# A nanobody against a Methanoculleus mechanosensitive channel

The target is a mechanosensitive ion channel from Methanoculleus, possibly a single domain of it: MVTLPNSKVSSSVIVNYALPDVKLKIKIPISAAYGSDIKRVKEILIEIGCEAAARSKYVLSDPAPSAYFLEFGASSLDFMLIIWARAFNLAWDVQDYVNTRVYERFAEEGIEIPFPQMDVHMRE

The starting nanobody, numbered sequentially like the target rather than by an antibody scheme: QVQLQESGGGLVQPGGSLRLSCAASGDVSRIHIMGWYRQSPGKQRELVATINNRGRTVHVYSVKGRFTISRENAKNAWYLQMNSLKPEDTGVYYCHAIVGYTGTSWGQGTQVTVSS

Computed backbone of the complex, before any changes:
Amino acid sequence: MVTLPNSKVSSSVIVNYALPDVKLKIKIPISAAYGSDIKRVKEILIEIGCEAAARSKYVLSDPAPSAYFLEFGASSLDFMLIIWARAFNLAWDVQDYVNTRVYERFAEEGIEIPFPQMDVHMRE
Amino acid sequence: QVQLQESGGGLVQPGGSLRLSCAASGDVSRIHIMGWYRQSPGKQRELVATINNRGRTVHVYSVKGRFTISRENAKNAWYLQMNSLKPEDTGVYYCHAIVGYTGTSWGQGTQVTVSS
Repeated sequence: MVTLPNSKVSSSVIVNYALPDVKLKIKIPISAAYGSDIKRVKEILIEIGCEAAARSKYVLSDPAPSAYFLEFGASSLDFMLIIWARAFNLAWDVQDYVNTRVYERFAEEGIEIPFPQMDVHMRE
Repeated sequence: QVQLQESGGGLVQPGGSLRLSCAASGDVSRIHIMGWYRQSPGKQRELVATINNRGRTVHVYSVKGRFTISRENAKNAWYLQMNSLKPEDTGVYYCHAIVGYTGTSWGQGTQVTVSS
């Protein structure tokens, strides 16, 4: 039996607490029904991006939000809202806010989105 | 191409008021959202307020109730009325336009200094 000595490895990691700010691009997909006003949808998405920046210290104001109409989907017009955030693992909170505001604003403007399909299963 | 020019900055005592103006020229029909941003000394540029083509506004919490963004369509002009100014409002204020949904245009900035 060969016994190797335990090497005492002391990994002294100098942590720089002044880490550079990293801008995280958050891509939020949004769908609207065919027949929707594409320009109006993009306006609403940009407005919601600005709201997110005004209400959350984690969402950057610069760069500004942008909205793209990406494609004609099988059953929807598919858009992308791009907003920027600090390098956190909090993108879900921002996406939740944006999706909620999209739902509210689309209702106000008469823009339809598909309701999510949900499978309901009785757990035993 | 959209060009933006700010005016109305200056030195004011705490509790005072200023009205910033932003004049837009060029392809102004492509402007969808106008905003005011500010950059305090040593900080990143940050949003202050926005207004869309239908008059809907958003203000950050630190200025809500004190600042009001507005627009004058006939003049292609946007305004930021700043009341109850505080030293922390000191900075360079920029007019900003979201153009064509993916582009932006910035003004040169106007200095606002709040001090006794």

Every structure and every verdict on binding here comes from computation, with no measurement behind it.

## CDR2 beside R40 and E47

We begin in the binder's CDR2 with R54L, which is expected to reduce affinity sharply. The arginine rests against the target's R40, an awkward-looking meeting of positive charges. Yet with leucine the nanobody has no reliable placement on the target. Perhaps arginine's long, polar side chain contributes more than the repulsion costs.

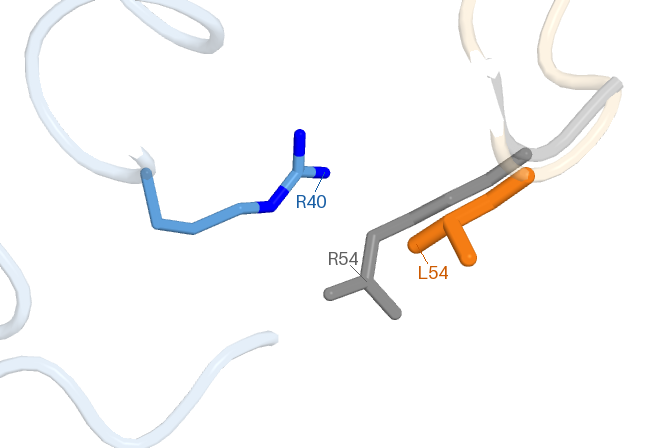
R54L beside the target's R40, with the old side chain in gray, the new one in orange and the target in blue. The close-ups each come from a single predicted structure, whose polar contacts are dashed; a bond that most other predictions lack is treated as absent in the text.

Nearby, N52Y scores below the starting design, which remains the incumbent, our best so far. The binder's asparagine touches the target's E47 and hydrogen-bonds to it. The tyrosine design yields no trustworthy complex, so we can only suspect that the ring needs more room than it has.

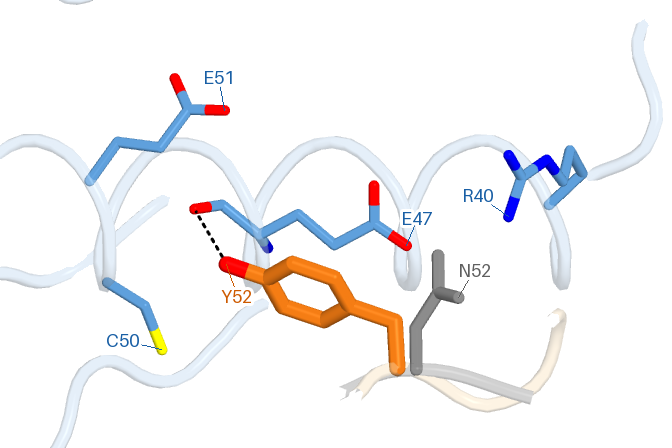
N52Y with the target's R40, E47, C50 and E51.

## CDR3, CDR1 and the surface around I46

Y101F, in CDR3, is predicted to bind more tightly, and becomes the incumbent. The tyrosine lies against the target's helical K39, K42 and I46, while its backbone hydrogen-bonds to that of strand residue A67. Phenylalanine keeps that bond and both lysines, and trades I46 for E43. The hydroxyl has no evident partner, so removing it may let the ring settle more comfortably along the lysines' hydrocarbon stems.

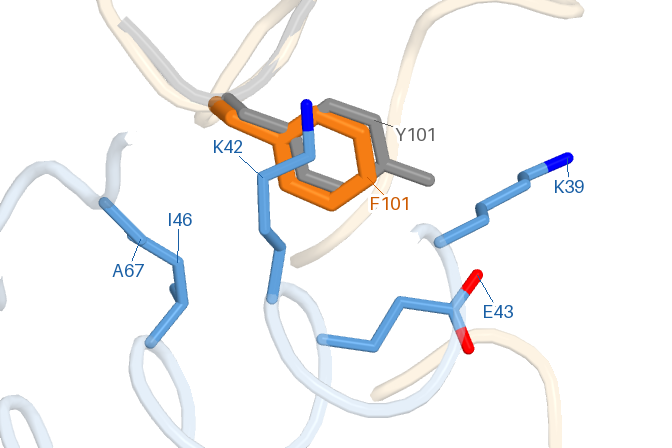
Y101F with the target's K39, K42, E43, I46 and A67.

In CDR1, I33R is expected to be a much weaker binder. The isoleucine covers the target's I46, E47 and C50. Arginine could in principle pair with E47, but no dependable binding arrangement emerges. A long, charged side chain probably suits this largely nonpolar patch poorly.

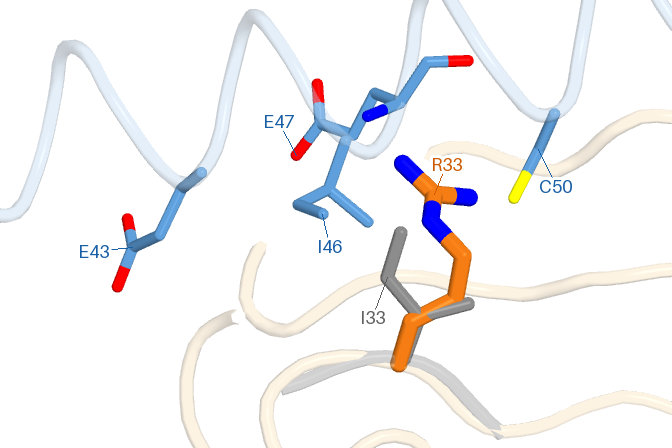
I33R, laid onto the earlier design's pose, with the target's E43, I46, E47 and C50.

Back in CDR3, T102F scores below the incumbent. The binder's threonine sits against Y68 on the target's strand, and phenylalanine does too. Bringing aromatic rings together can be favorable, but this one finds no new partner, and the contacts alone do not explain the drop.

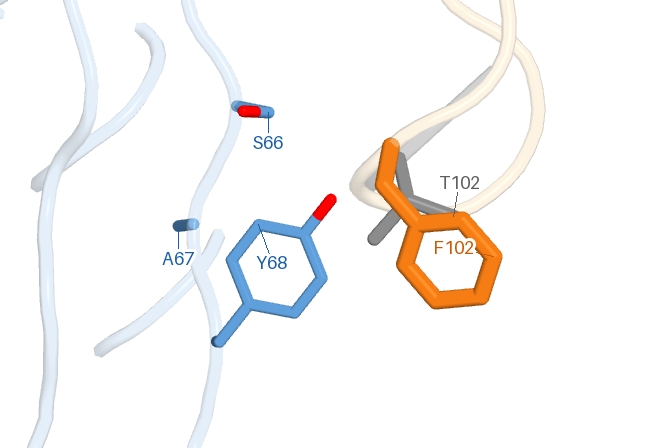
T102F with the target's S66, A67 and Y68.

T102W is likewise predicted to bind more weakly. Tryptophan leaves the target's Y68 and only grazes A67. The binder's H32 gains contact with E43, but its framework loses both the salt bridge from R45 to the target's D62 and the backbone hydrogen bond from L47 to S61. Such distant changes suggest that the bulky ring shifts the whole nanobody.

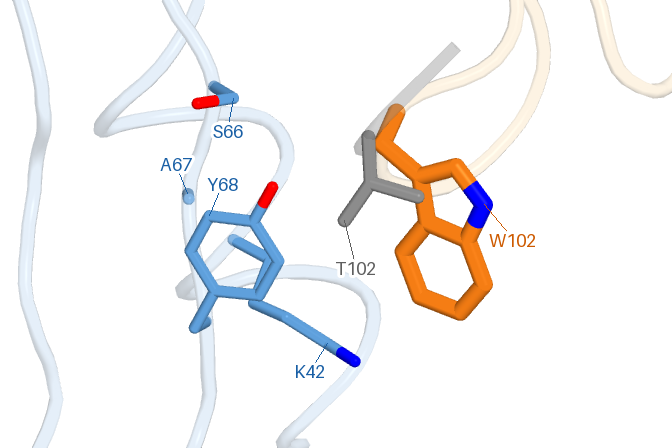
T102W with the target's K42, S66, A67 and Y68.

With T102L, the swap is expected to reduce affinity. Leucine still meets the target's Y68, and the framework's Q44 gains a hydrogen bond to the target's R86. However, the binder loses the backbone bonds from L47 to S61 and from F101 to A67. All these replacements are larger and greasier than threonine, so the position seems to prefer something small and polar.

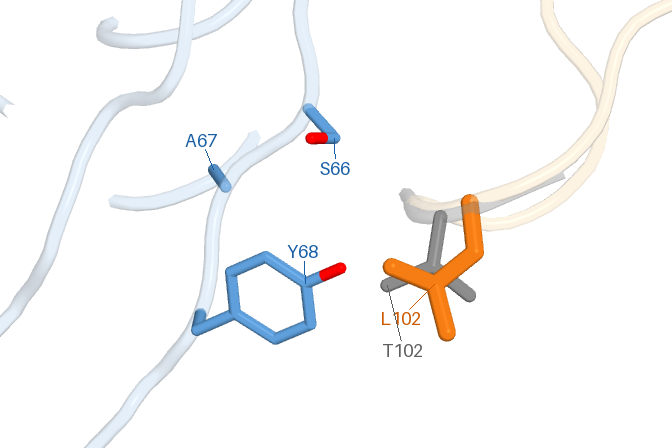
T102L with the target's S66, A67 and Y68.

The design carrying I98L, also in CDR3, scores below the incumbent. Isoleucine spans the target's helical I46 and the loop residues A64 and P65, whereas leucine reaches only I46. These side chains are isomers, which points to shape: branching next to the backbone appears to fit this spot better.

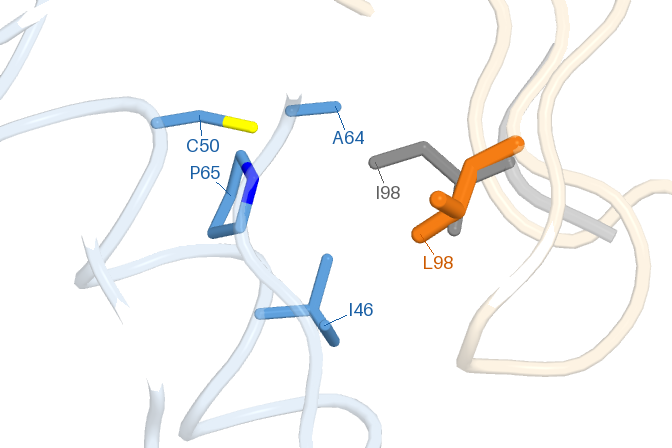
I98L with the target's I46, C50, A64 and P65.

H32N, in CDR1, is expected to enhance affinity, and it joins Y101F in the incumbent. The histidine only brushes the target's K39 and E43, and asparagine brushes just E43. The hydrogen bond from the binder's Q44 to R86 appears, but it also appeared with T102L, which scores lower. The contacts offer no clear explanation for this gain.

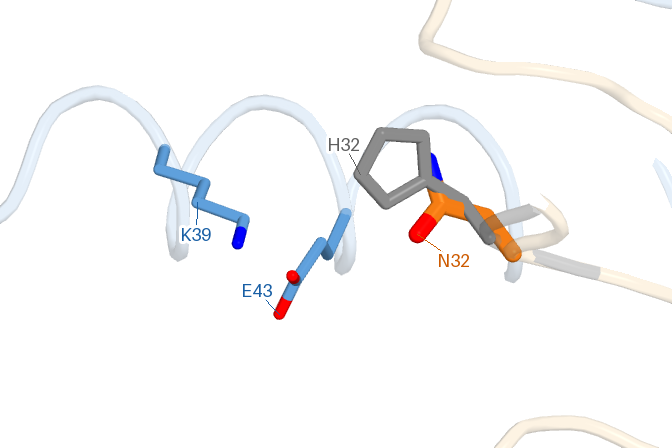
H32N with the target's K39 and E43.

## The helical face under CDR2 and CDR3

R56S leaves predicted affinity about unchanged, so the incumbent keeps its arginine. This CDR2 residue forms a salt bridge with the target's E108, but also leans on R105 and lies near R101, both positive. Serine makes no lasting contact. Attraction and repulsion may roughly cancel here, so a salt bridge has to be judged together with its neighbors.

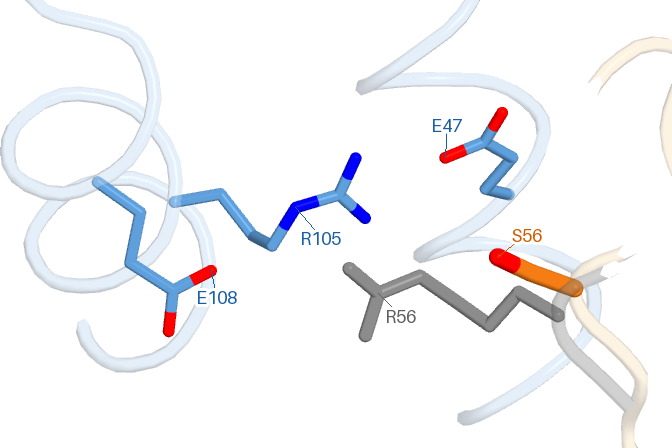
R56S with the target's E47, R105 and E108.

In CDR3, F101I is predicted to bind far more weakly. Phenylalanine lies across the target's K39, K42 and E43 and makes the backbone bond to A67. With isoleucine, there is no convincing docked structure. Hydrophobicity alone seems insufficient, and the ring's flat shape and reach probably matter.

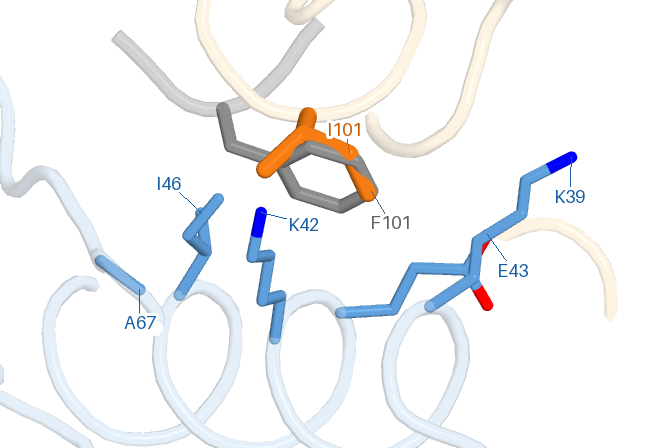
F101I with the target's K39, K42, E43, I46 and A67.

N52S scores above the incumbent and replaces it, carrying H32N and Y101F along. Like asparagine, this CDR2 serine touches the target's E47 and hydrogen-bonds to it. The unchanged contacts do not account for the gain, though a smaller donor may make the same bond with less crowding.

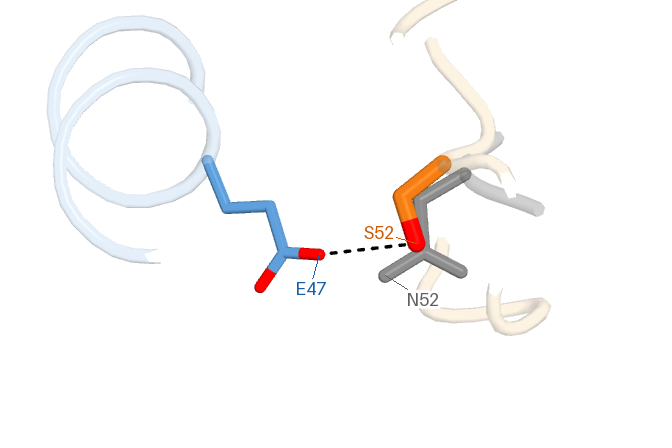
N52S beside the target's E47.

For F101Q, the prediction is a much weaker binder. Glutamine keeps contact with the target's K42 but lets go of K39 and E43, and the backbone bond to A67 disappears. A polar side chain might seem natural among charged residues. Taken with the tyrosine and isoleucine designs, though, this suggests that an aromatic ring is what seats CDR3 here.

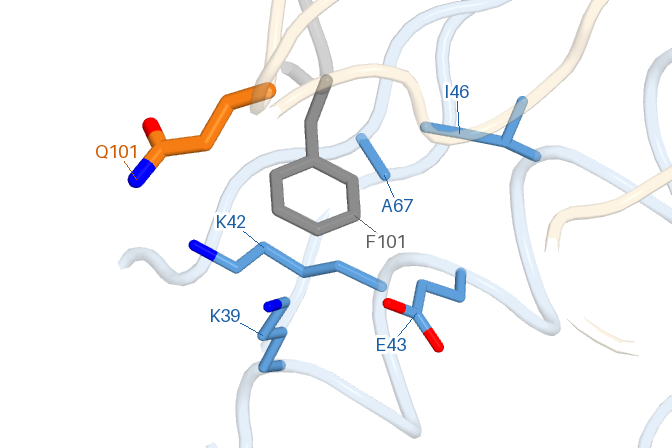
F101Q with the target's K39, K42, E43, I46 and A67.

## CDR2 around E47 and C50

S52Y scores far below the incumbent. Where serine hydrogen-bonds to the target's E47, tyrosine bonds to that residue's backbone and also presses on C50. Meanwhile the binder's T50 loses C50, and its L47 comes away from A53 and S61. The ring appears to win local contact by prying neighbors off the target, consistent with the earlier N52Y result.

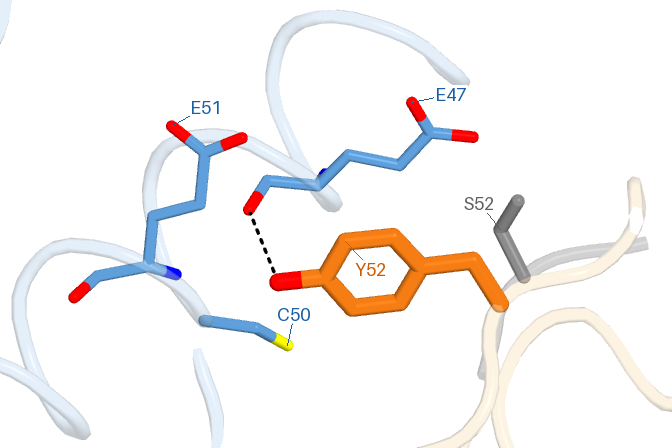
S52Y with the target's E47, C50 and E51.

Reversing a charge with R54D is expected to reduce affinity. Aspartate does form a salt bridge with the target's R40, in place of arginine's like-charge contact. But it also sits near the target's acidic E47 and E109, and the binder's S52 loses its hydrogen bond to E47. Those surroundings may explain why arginine outperforms both aspartate and neutral leucine.

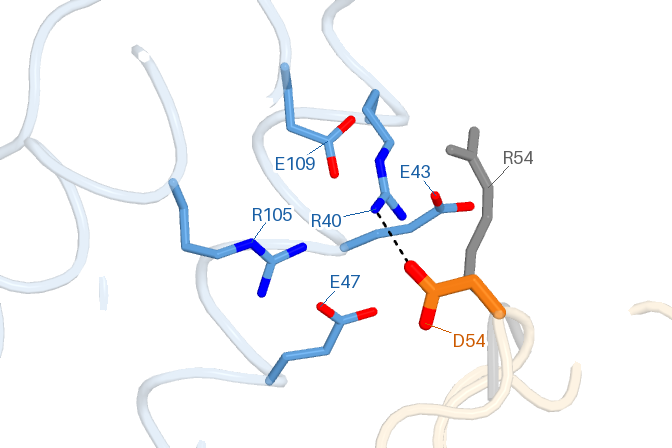
R54D with the target's R40, E43, E47, R105 and E109.

S52L is predicted to bind more weakly than the incumbent. Leucine touches the target's E47 but cannot hydrogen-bond through its side chain. The binder's N53 picks up contacts with E43 and E47, including a backbone hydrogen bond to the latter. Against that, the binder's I33 loses E47, its L47 loses A53 and its T50 loses C50. As with tyrosine, extra bulk seems to disturb the surrounding fit.

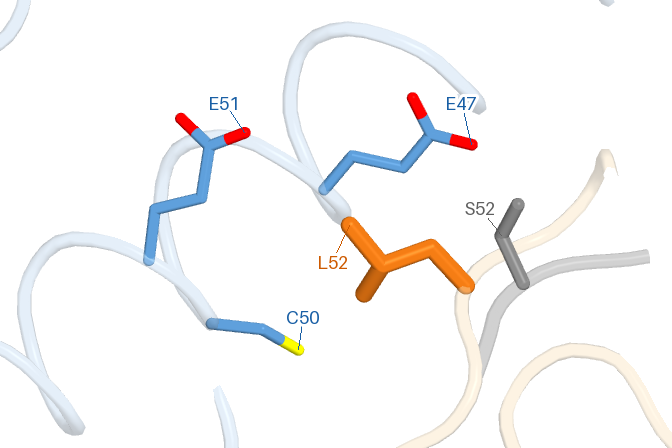
S52L with the target's E47, C50 and E51.

## The complex as a whole

The best design is H32N+N52S+Y101F, which scores far above the start and has a confidently predicted interface: QVQLQESGGGLVQPGGSLRLSCAASGDVSRINIMGWYRQSPGKQRELVATISNRGRTVHVYSVKGRFTISRENAKNAWYLQMNSLKPEDTGVYYCHAIVGFTGTSWGQGTQVTVSS

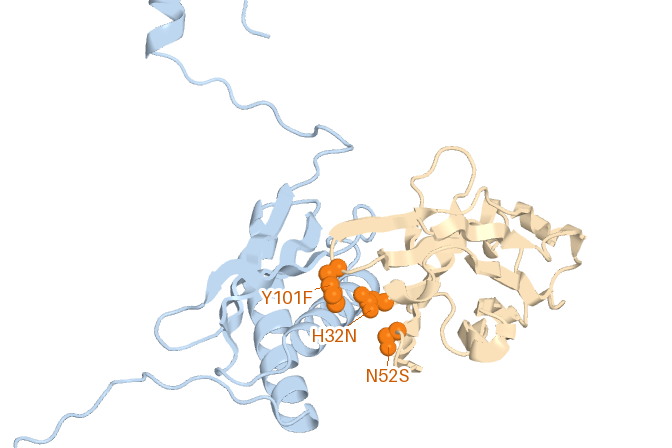
The whole final complex, with the target in pale blue, the binder in pale orange and the side chains changed by H32N+N52S+Y101F as orange spheres.

So what does this target want? Along its helix from K39 to C50, the predictions favor a close fit of shapes. They prefer an aromatic ring at binder position 101, phenylalanine above all, lying over K39, K42 and E43 with its backbone bonded to A67. They favor isoleucine at binder positions 33 and 98, both against the target's I46, and a small hydrogen-bond donor, preferably serine, at 52 facing E47.

Elsewhere on the binder, they favor threonine at 102 beside the target's S66 and Y68, arginine at 54 despite R40, and asparagine over histidine at 32. Position 56 accepts arginine or serine about equally. The framework also carries part of the modelled interface, with Y37 and L47 hydrogen-bonded to the target's S61, although no swap tests those positions.

The predictions argue against bulk at binder positions 52 and 102, arginine at 33, leucine at 98 and losing the ring at 101. They also argue against choosing a charge at 54 to suit R40 alone, without regard to the acidic residues around it.